# Side-chain recognition between a minibinder and a Streptomyces terpene synthase family protein

The target is a terpene synthase family protein from Streptomyces.

Target sequence: MPVNDLGISSPGRIHPRVDQIGSRLEVWAVRTGLAGGAVQRARLRAAGFHRMAARMIPDAPAADVERLAQWITVLFHFDDEQDEGPMGRSETVVSDTYAALTAVIEGRPPHTRRASPPVITAVAGLWPATAFGMSQEWRHRFRDHLHRHRDAFLTQIAHRPHGTAPTAPHLTPEAASRCCSPST

Starting binder: MPPLTPEEFRDALADKAMRLFRQIVQSVFFGDPDPDDDDDELADPKADWFRDFLEAYRRWKSA

Co-folded model of the target and the binder:
């Protein structure tokens, strides 16, 4: 019987250690910096990623459910950075971030000495166990999917109706023009 | 191809995230599966958890 039929689509089935996994997930998110503030912790708790993972693979070992929940957290939080930070405004930041992620999954050292953003830190910690025993073809496909995800970000930035504007109310187009007149 | 609306861009981004997610799910639970089978996933028996993932993604992005 296929594993998908046994676990993923079974309503009401859930891994028995789901609450323990949820507690460990929150600790992990704080340690990696993905939940670095009260808003992000509240969003994590409300999202229920541990329950989602526990329903998807309810018969898997608890460690596998936990790792899946951690990846879900990374993916959702990573995409959330598009609206809250430079990832949503700057093609260069997107390109640099995905270059760093590519270096992690290919085992190359990062080309910066600055502290890694939380999402890169989290992926670096997750990658060895995730990729262990996987074929080179699987690794190449993961990289290709990662790059398609990067390209979707770049496309979204390029097709915005307006460029990213600061949320600060004191910045106006006239004031910005005067400020840039002396130098840019 | 015609330009995508903002909603269509968000859906396309969610689809790319779902493909990464499926590969991760495969590695955690199934080993090294044949990844060529995932190009048209909306008719897949796994569509229920993909729909749940996409709805969670939209809620997360709108919060």
């Amino acid at each position: 019987m296929p594993v998908n039929d046994l676990g993923i689509s079974s309503p009401g089935r859930i891994h028995p250690r789901v609450d323990q996994i949820g507690s460990r997930l929150e600790v992990w998110a704080v340690r990696t910096g993905l939940a670095g503030g009260a808003v992000q912790r509240a969003r994590l708790r409300a999202a229920g990623f541990h329950r989602m993972a526990a329903r998807m693979i309810p018969d898997a070992p608890a460690a596998d459910v936990e790792r899946l929940a951690q990846w879900i957290t990374v993916l959702f939080h990573f995409d959330d950075e598009q609206d809250e930070g430079p990832m949503g405004r700057s093609e260069t930041v997107v390109s640099d971030t995905y270059a760093a992620l590519t270096a992690v999954i290919e085992g190359r050292p990062p080309h910066t000495r600055r502290a890694s953003p939380p999402v890169i830190t989290a992926v670096a910690g997750l990658w060895p166990a995730t990729a262990f025993g996987m074929s080179q073809e699987w690794r190449h496909r993961f990289r290709d999917h990662l790059h398609r995800h990067r390209d979707a970000f770049l496309t979204q930035i390029a097709h915005r109706p307006h460029g990213t504007a600061p949320t600060a109310p004191h910045l106006t187009p006239e004031a910005a023009s005067r400020c840039c007149s002396p130098s840019t | 191809m015609p330009p995508l609306t903002p909603e269509e861009f968000r859906d396309a981004l969610a689809d790319k995230a779902m493909r990464l997610f499926r590969q991760i799910v495969q590695s955690v639970f199934f080993g090294d599966p044949d990844p060529d089978d995932d190009d048209d996933e909306l008719a897949d028996p796994k569509a229920d958890w993909f729909r749940d993932f996409l709805e969670a993604y939209r809620r997360w992005k709108s919060a």

All structures and outcomes here come from computation, and no affinity has been measured.

## 1. Q26E and A63S

Together, these edits are predicted to stabilize the complex, and the variant becomes the parent. The starting binder has no reliable modelled placement. Now its Glu26 forms a salt bridge with target Arg141, while Ser63, at the chain's end, hydrogen-bonds to target Arg43. Either could help anchor it.

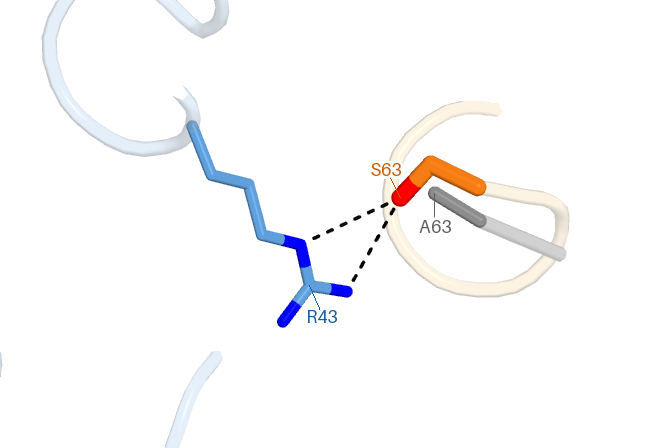
A63S beside target Arg43, with the old side chain gray, the new one orange and target residues blue. Dashes in these pictures mark polar contacts in a single prediction; the text goes by what most predictions agree on, which may be fewer bonds.

## 2. K16A, F29V, W49Q and S63A

The calculation favors this variant, which replaces the parent. Binder Ala16 keeps lysine's contact with target His149 and adds Arg148, a neighbor that plausibly prefers an uncharged partner. Binder Gln49 retains tryptophan's contact with target Met56 and hydrogen-bonds to the Arg55 backbone. Val29 only grazes target Ile57, and restoring Ala63 gives up the bond to target Arg43, which is evidently dispensable.

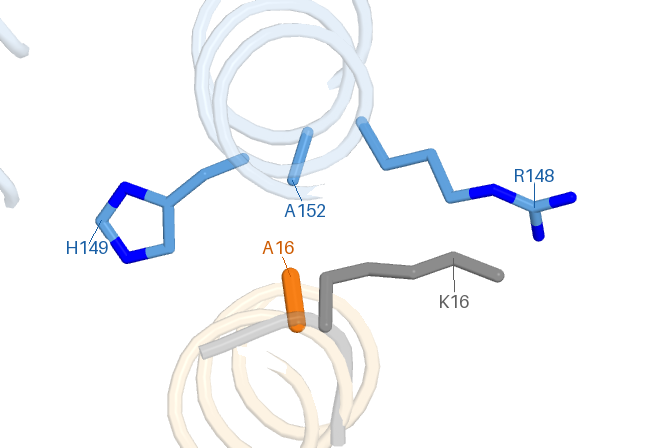
K16A with target Arg148, His149 and Ala152.

## 3. R19Y

This edit is predicted to be severely damaging and is dropped. Binder Arg19 rests on target His145, close to the like-charged Arg148. Tyrosine removes that charge, yet the binder no longer docks convincingly. A broad, rigid ring may not fit here.

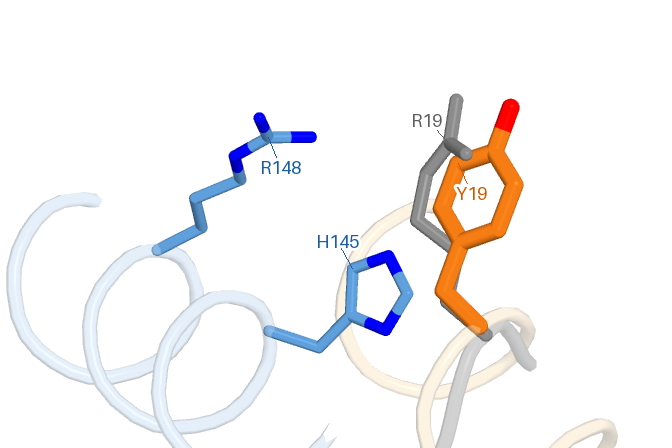
R19Y with target His145 and Arg148.

## 4. F9Y, Q23H, K46E and D52M

The variant badly underperforms in silico and is discarded. No credible placement remains, so blame cannot be assigned. One suspect is the loss of binder Gln23, whose amide hydrogen-bonds to target His145 and the backbones of Trp138 and Phe142, a geometry histidine may not reproduce. The parent's Phe9, Lys46 and Asp52 also contact the target.

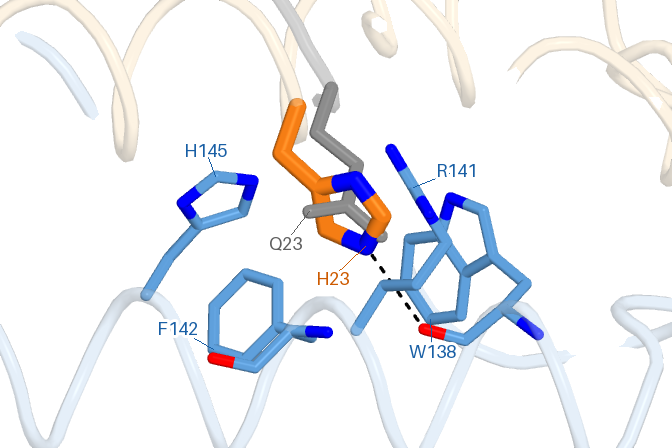
Q23H with target Trp138, Arg141, Phe142 and His145.

## 5. F9Y, F21L, Q23R and F50I

These edits are predicted to destabilize the complex greatly, so the parent stays. The binder shifts, and its Arg23 brings positive charge near target Arg141. Leu21 loses phenylalanine's contacts with target Met56 and Leu68, and Ile50 finds no stable partner. A new hydrogen bond from Tyr9 to target His159 apparently cannot offset the repulsion and thinner packing.

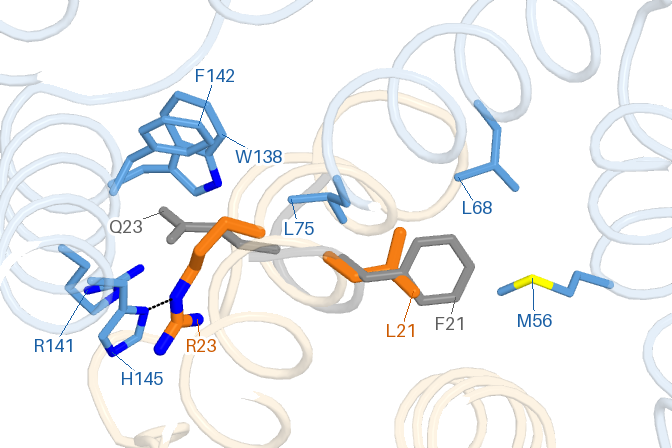
Q23R and F21L with target Met56, Leu68, Leu75, Trp138, Arg141, Phe142 and His145.

## 6. F9N

The edit is predicted to be tolerated, without benefit, and is not kept. Binder Phe9 lies against target Thr155, Gln156 and His159. Asparagine touches only Gln156 but adds a backbone hydrogen bond to it, suggesting that this site does not require a ring.

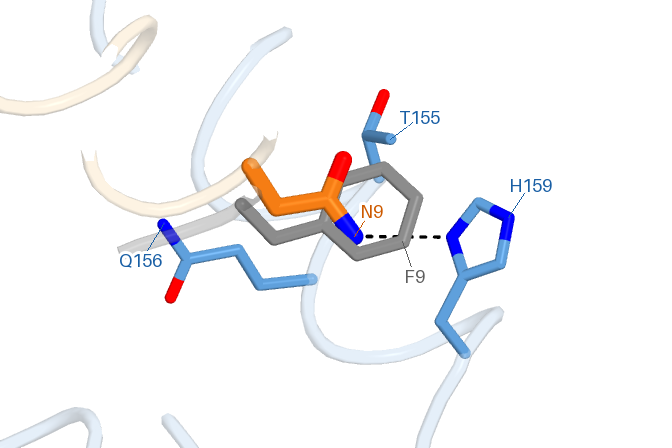
F9N with target Thr155, Gln156 and His159.

## 7. L20S and F50L

The calculation strongly disfavors this pair, and it is rejected. The binder loses its defined placement. In the parent, Leu20 nestles among target Leu75, Phe142, His145 and Leu146, a largely nonpolar pocket that serine would probably leave unfilled. Removing the Phe50 ring from target Met56 may also matter.

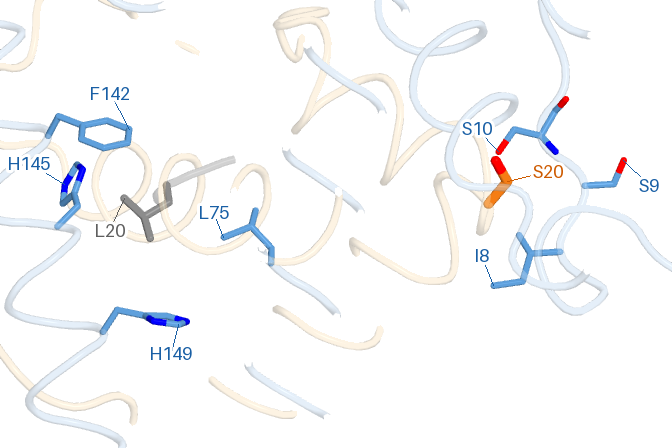
L20S, with the variant laid onto the parent's pose, near target Leu75, Phe142, His145 and His149.

## 8. A16E, F21M and F53L

This variant underperforms the parent in silico and is set aside. Binder Glu16 gains a salt bridge with target Arg148. However, Met21 trades target Met56 and Leu68 for Trp71, and Leu53 lets go of target Met52 and Leu75. The reduced hydrophobic packing may outweigh the ion pair.

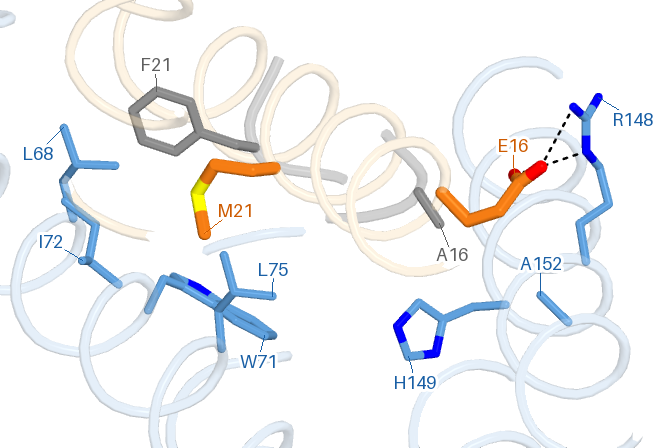
F21M and A16E with target Leu68, Trp71, Ile72, Leu75, Arg148, His149 and Ala152.

## 9. F53R

The edit is predicted to be advantageous and is carried forward. Binder Phe53 contacts target Met52, Ile72, Leu75 and Phe76. Arginine keeps Met52, reaches Ile8, and hydrogen-bonds to Ser10 and the Asp5 backbone, despite nearing the target's Arg55. The binder shifts, bringing its Phe50 onto target Met52 and Leu75. The gain may therefore reflect reseating, with one ring taking over part of another's role.

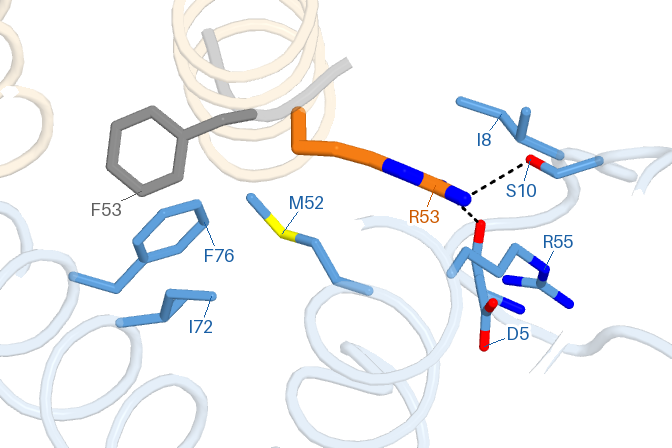
F53R with target Asp5, Ile8, Ser10, Met52, Arg55, Ile72 and Phe76.

## 10. L13F and K46L

The pair outperforms the parent in silico and is adopted. Binder Phe13 keeps leucine's contacts with target Gln82, His149, Ala152 and Phe153 and extends to Phe78. Leu46 settles on target Met56, which lysine only brushes. Both edits plausibly improve nonpolar packing, though their contributions cannot be separated.

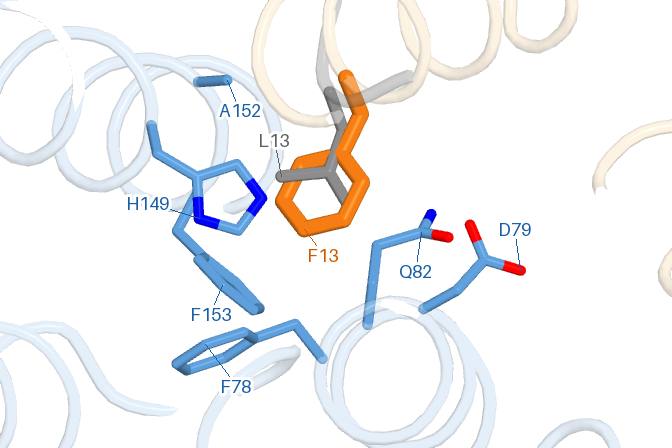
L13F with target Phe78, Asp79, Gln82, His149, Ala152 and Phe153.

## 11. A12I

The calculation is essentially indifferent to this edit, and the parent stands. Binder Ala12 has no lasting target contact, whereas isoleucine reaches target Ala152. The added contact is perhaps too peripheral to matter.

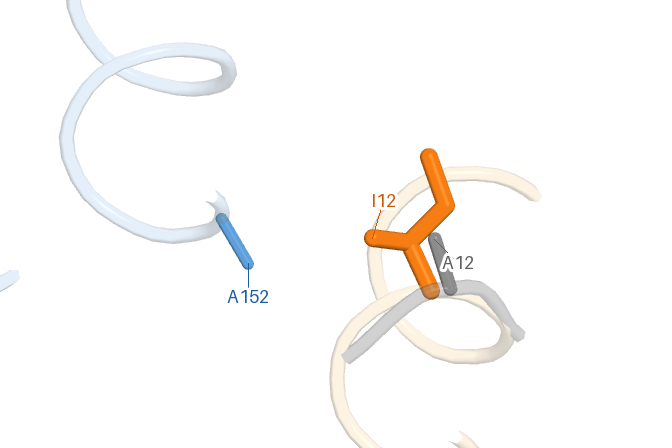
A12I with target Ala152.

## 12. R10K, R19A and P45E

This combination is predicted to stabilize the complex and becomes the parent. Binder Lys10 preserves the salt bridge to target Asp83, and position 45 stays off the interface. Ala19 still touches target His145 but removes the positive charge near Arg148, plausibly easing repulsion without tyrosine's bulk. Elsewhere, binder Pro33 gains contacts with target Trp138 and Arg141.

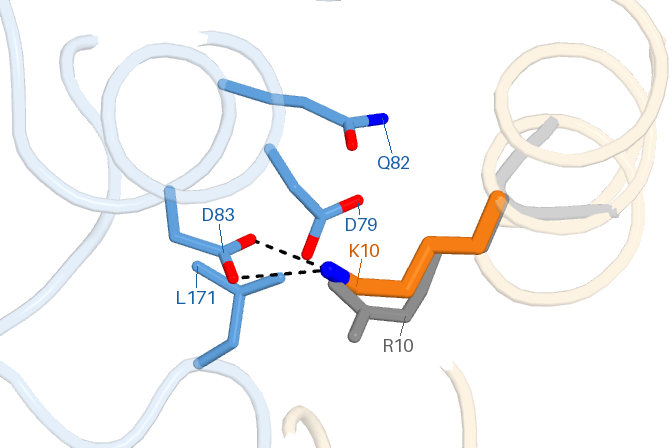
R10K with target Asp79, Gln82, Asp83 and Leu171.

## 13. L42R and L54M

These edits are predicted to be neutral and are not retained. Binder Met54 covers target Phe76 and Asp79 as leucine does, consistent with their similar size and character. Arg42 hydrogen-bonds to the target's Met56 backbone, where leucine makes no stable contact, but brings no evident net gain.

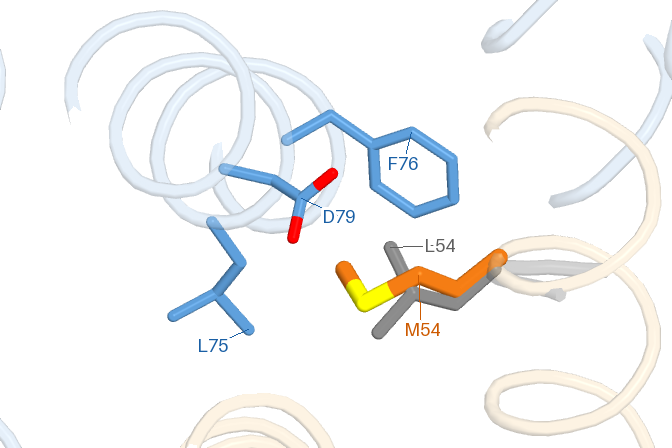
L54M with target Leu75, Phe76 and Asp79.

## 14. V29E and L54Y

The variant is disfavored by the calculation, leaving the parent in place. Binder Tyr54 keeps leucine's contacts and adds a hydrogen bond to target Asp79. Glu29, however, leaves target Ile57 for Pro61. Nearby, binder Ser27 loses its bond to the target's Thr130 backbone, and Val28 leaves target Arg67. Disturbing this end of the first helix may cost more than the new bonds return.

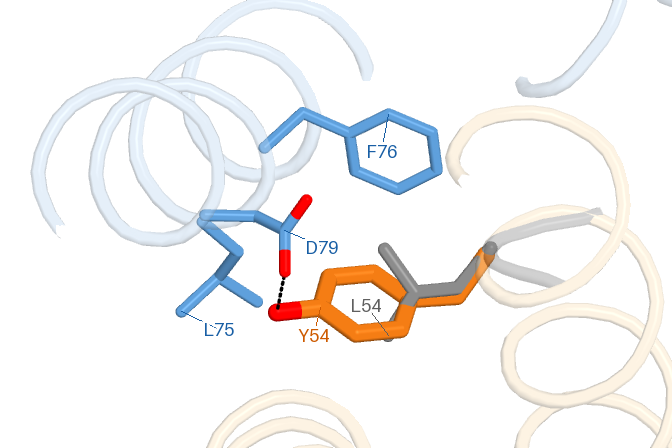
L54Y with target Leu75, Phe76 and Asp79.

## 15. P6R and A17S

The variant performs on a par with the parent in silico and is not adopted. Binder Arg6 forms a salt bridge with target Asp83, which proline cannot, but also approaches target Arg160. Ser17 hydrogen-bonds to target His149, which alanine scarcely reaches. Repulsion and the cost of shedding water may cancel these gains.

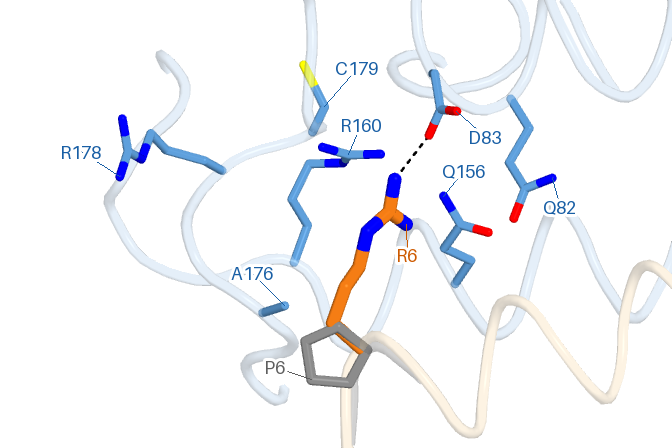
P6R with target Gln82, Asp83, Gln156, Arg160 and Arg178.

## 16. P3Q, L4G, S27E and P33T

These edits are predicted to be tolerated, but offer no advantage and are dropped. Binder Glu27 exchanges serine's bond to the target's Thr130 backbone for a salt bridge with Arg67. The three loop positions lose their contacts, including those of Pro33 with target Met134, Ser135, Trp138 and Arg141. Either these contribute little or the salt bridge compensates.

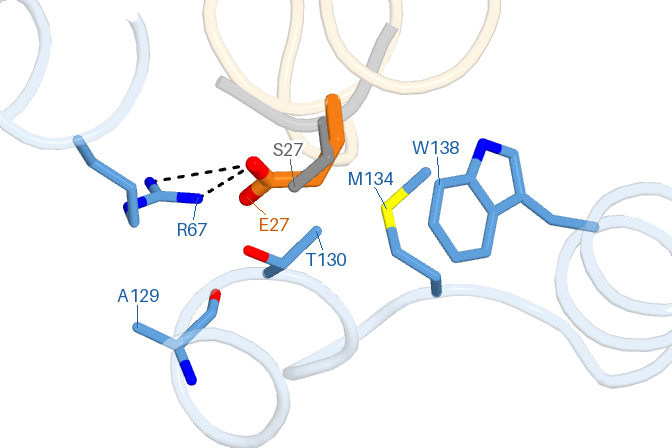
S27E with target Arg67, Ala129, Thr130, Met134 and Trp138.

## 17. F13P and L54V

The pair is predicted to destabilize the complex and is rejected. Binder Pro13 loses the ring's contacts with target Phe78, Asp79 and His149, while the shorter Val54 no longer reaches target Asp79. The salt bridge from binder Lys10 to target Asp83 also disappears, possibly because proline distorts the helix.

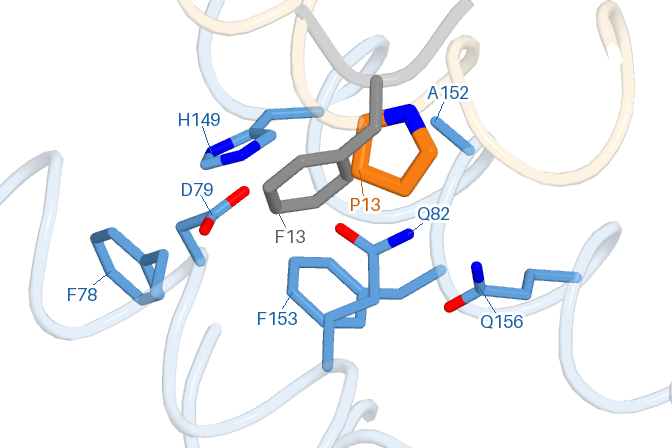
F13P with target Phe78, Asp79, Gln82, His149, Ala152, Phe153 and Gln156.

## What the predictions favor

Variant 12 is the best design, with a confidently modelled interface and a large predicted advantage over the start. It carries R10K, L13F, K16A, R19A, Q26E, F29V, P45E, K46L, W49Q and F53R.

Final binder: MPPLTPEEFKDAFADAAMALFRQIVESVVFGDPDPDDDDDELADELADQFRDRLEAYRRWKSA

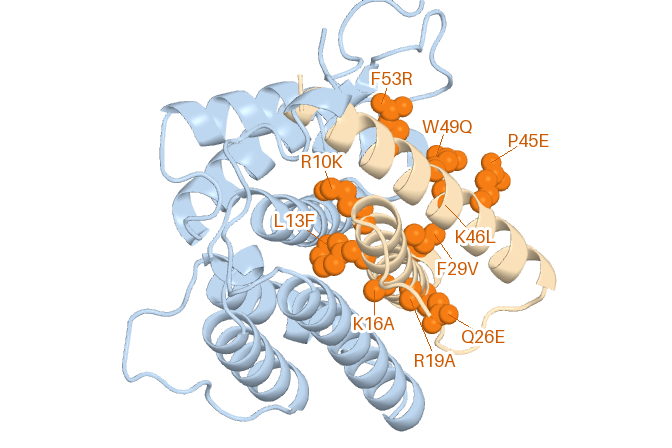
The final complex, with the target pale blue, the binder pale orange and side chains that differ from the start as orange spheres.

The predictions favor substantial hydrophobic side chains along the binder's first helix: Phe13 against target Phe78 and Phe153, Leu20 against target Leu75 and Phe142, and Phe21 against target Met56, Leu68 and Ile72. The second helix extends this surface, with Leu46 on target Met56 and Phe50, Leu54 and Tyr57 around target Phe76. Arginine is preferred to phenylalanine at position 53, although in the final model it retains only its contact with target Met52.

The favored polar groups complement their surroundings. Binder Gln23 bonds to target His145 and nearby backbone, and Glu26 pairs with target Arg141. Binder Lys10, Arg58 and Lys61 meet the target's acidic patch of Asp79, Asp80 and Asp83. Small, neutral alanines suit binder positions 16 and 19, near target Arg148.

The calculations argue against tyrosine at binder position 19. Less directly, since the edits come in groups, they argue against shrinking the core hydrophobic residues, replacing Gln23, placing positive charge beside target Arg141 or Arg148, and putting proline at position 13. An extra hydrogen bond or salt bridge often brings no predicted gain, especially when packing is lost alongside it.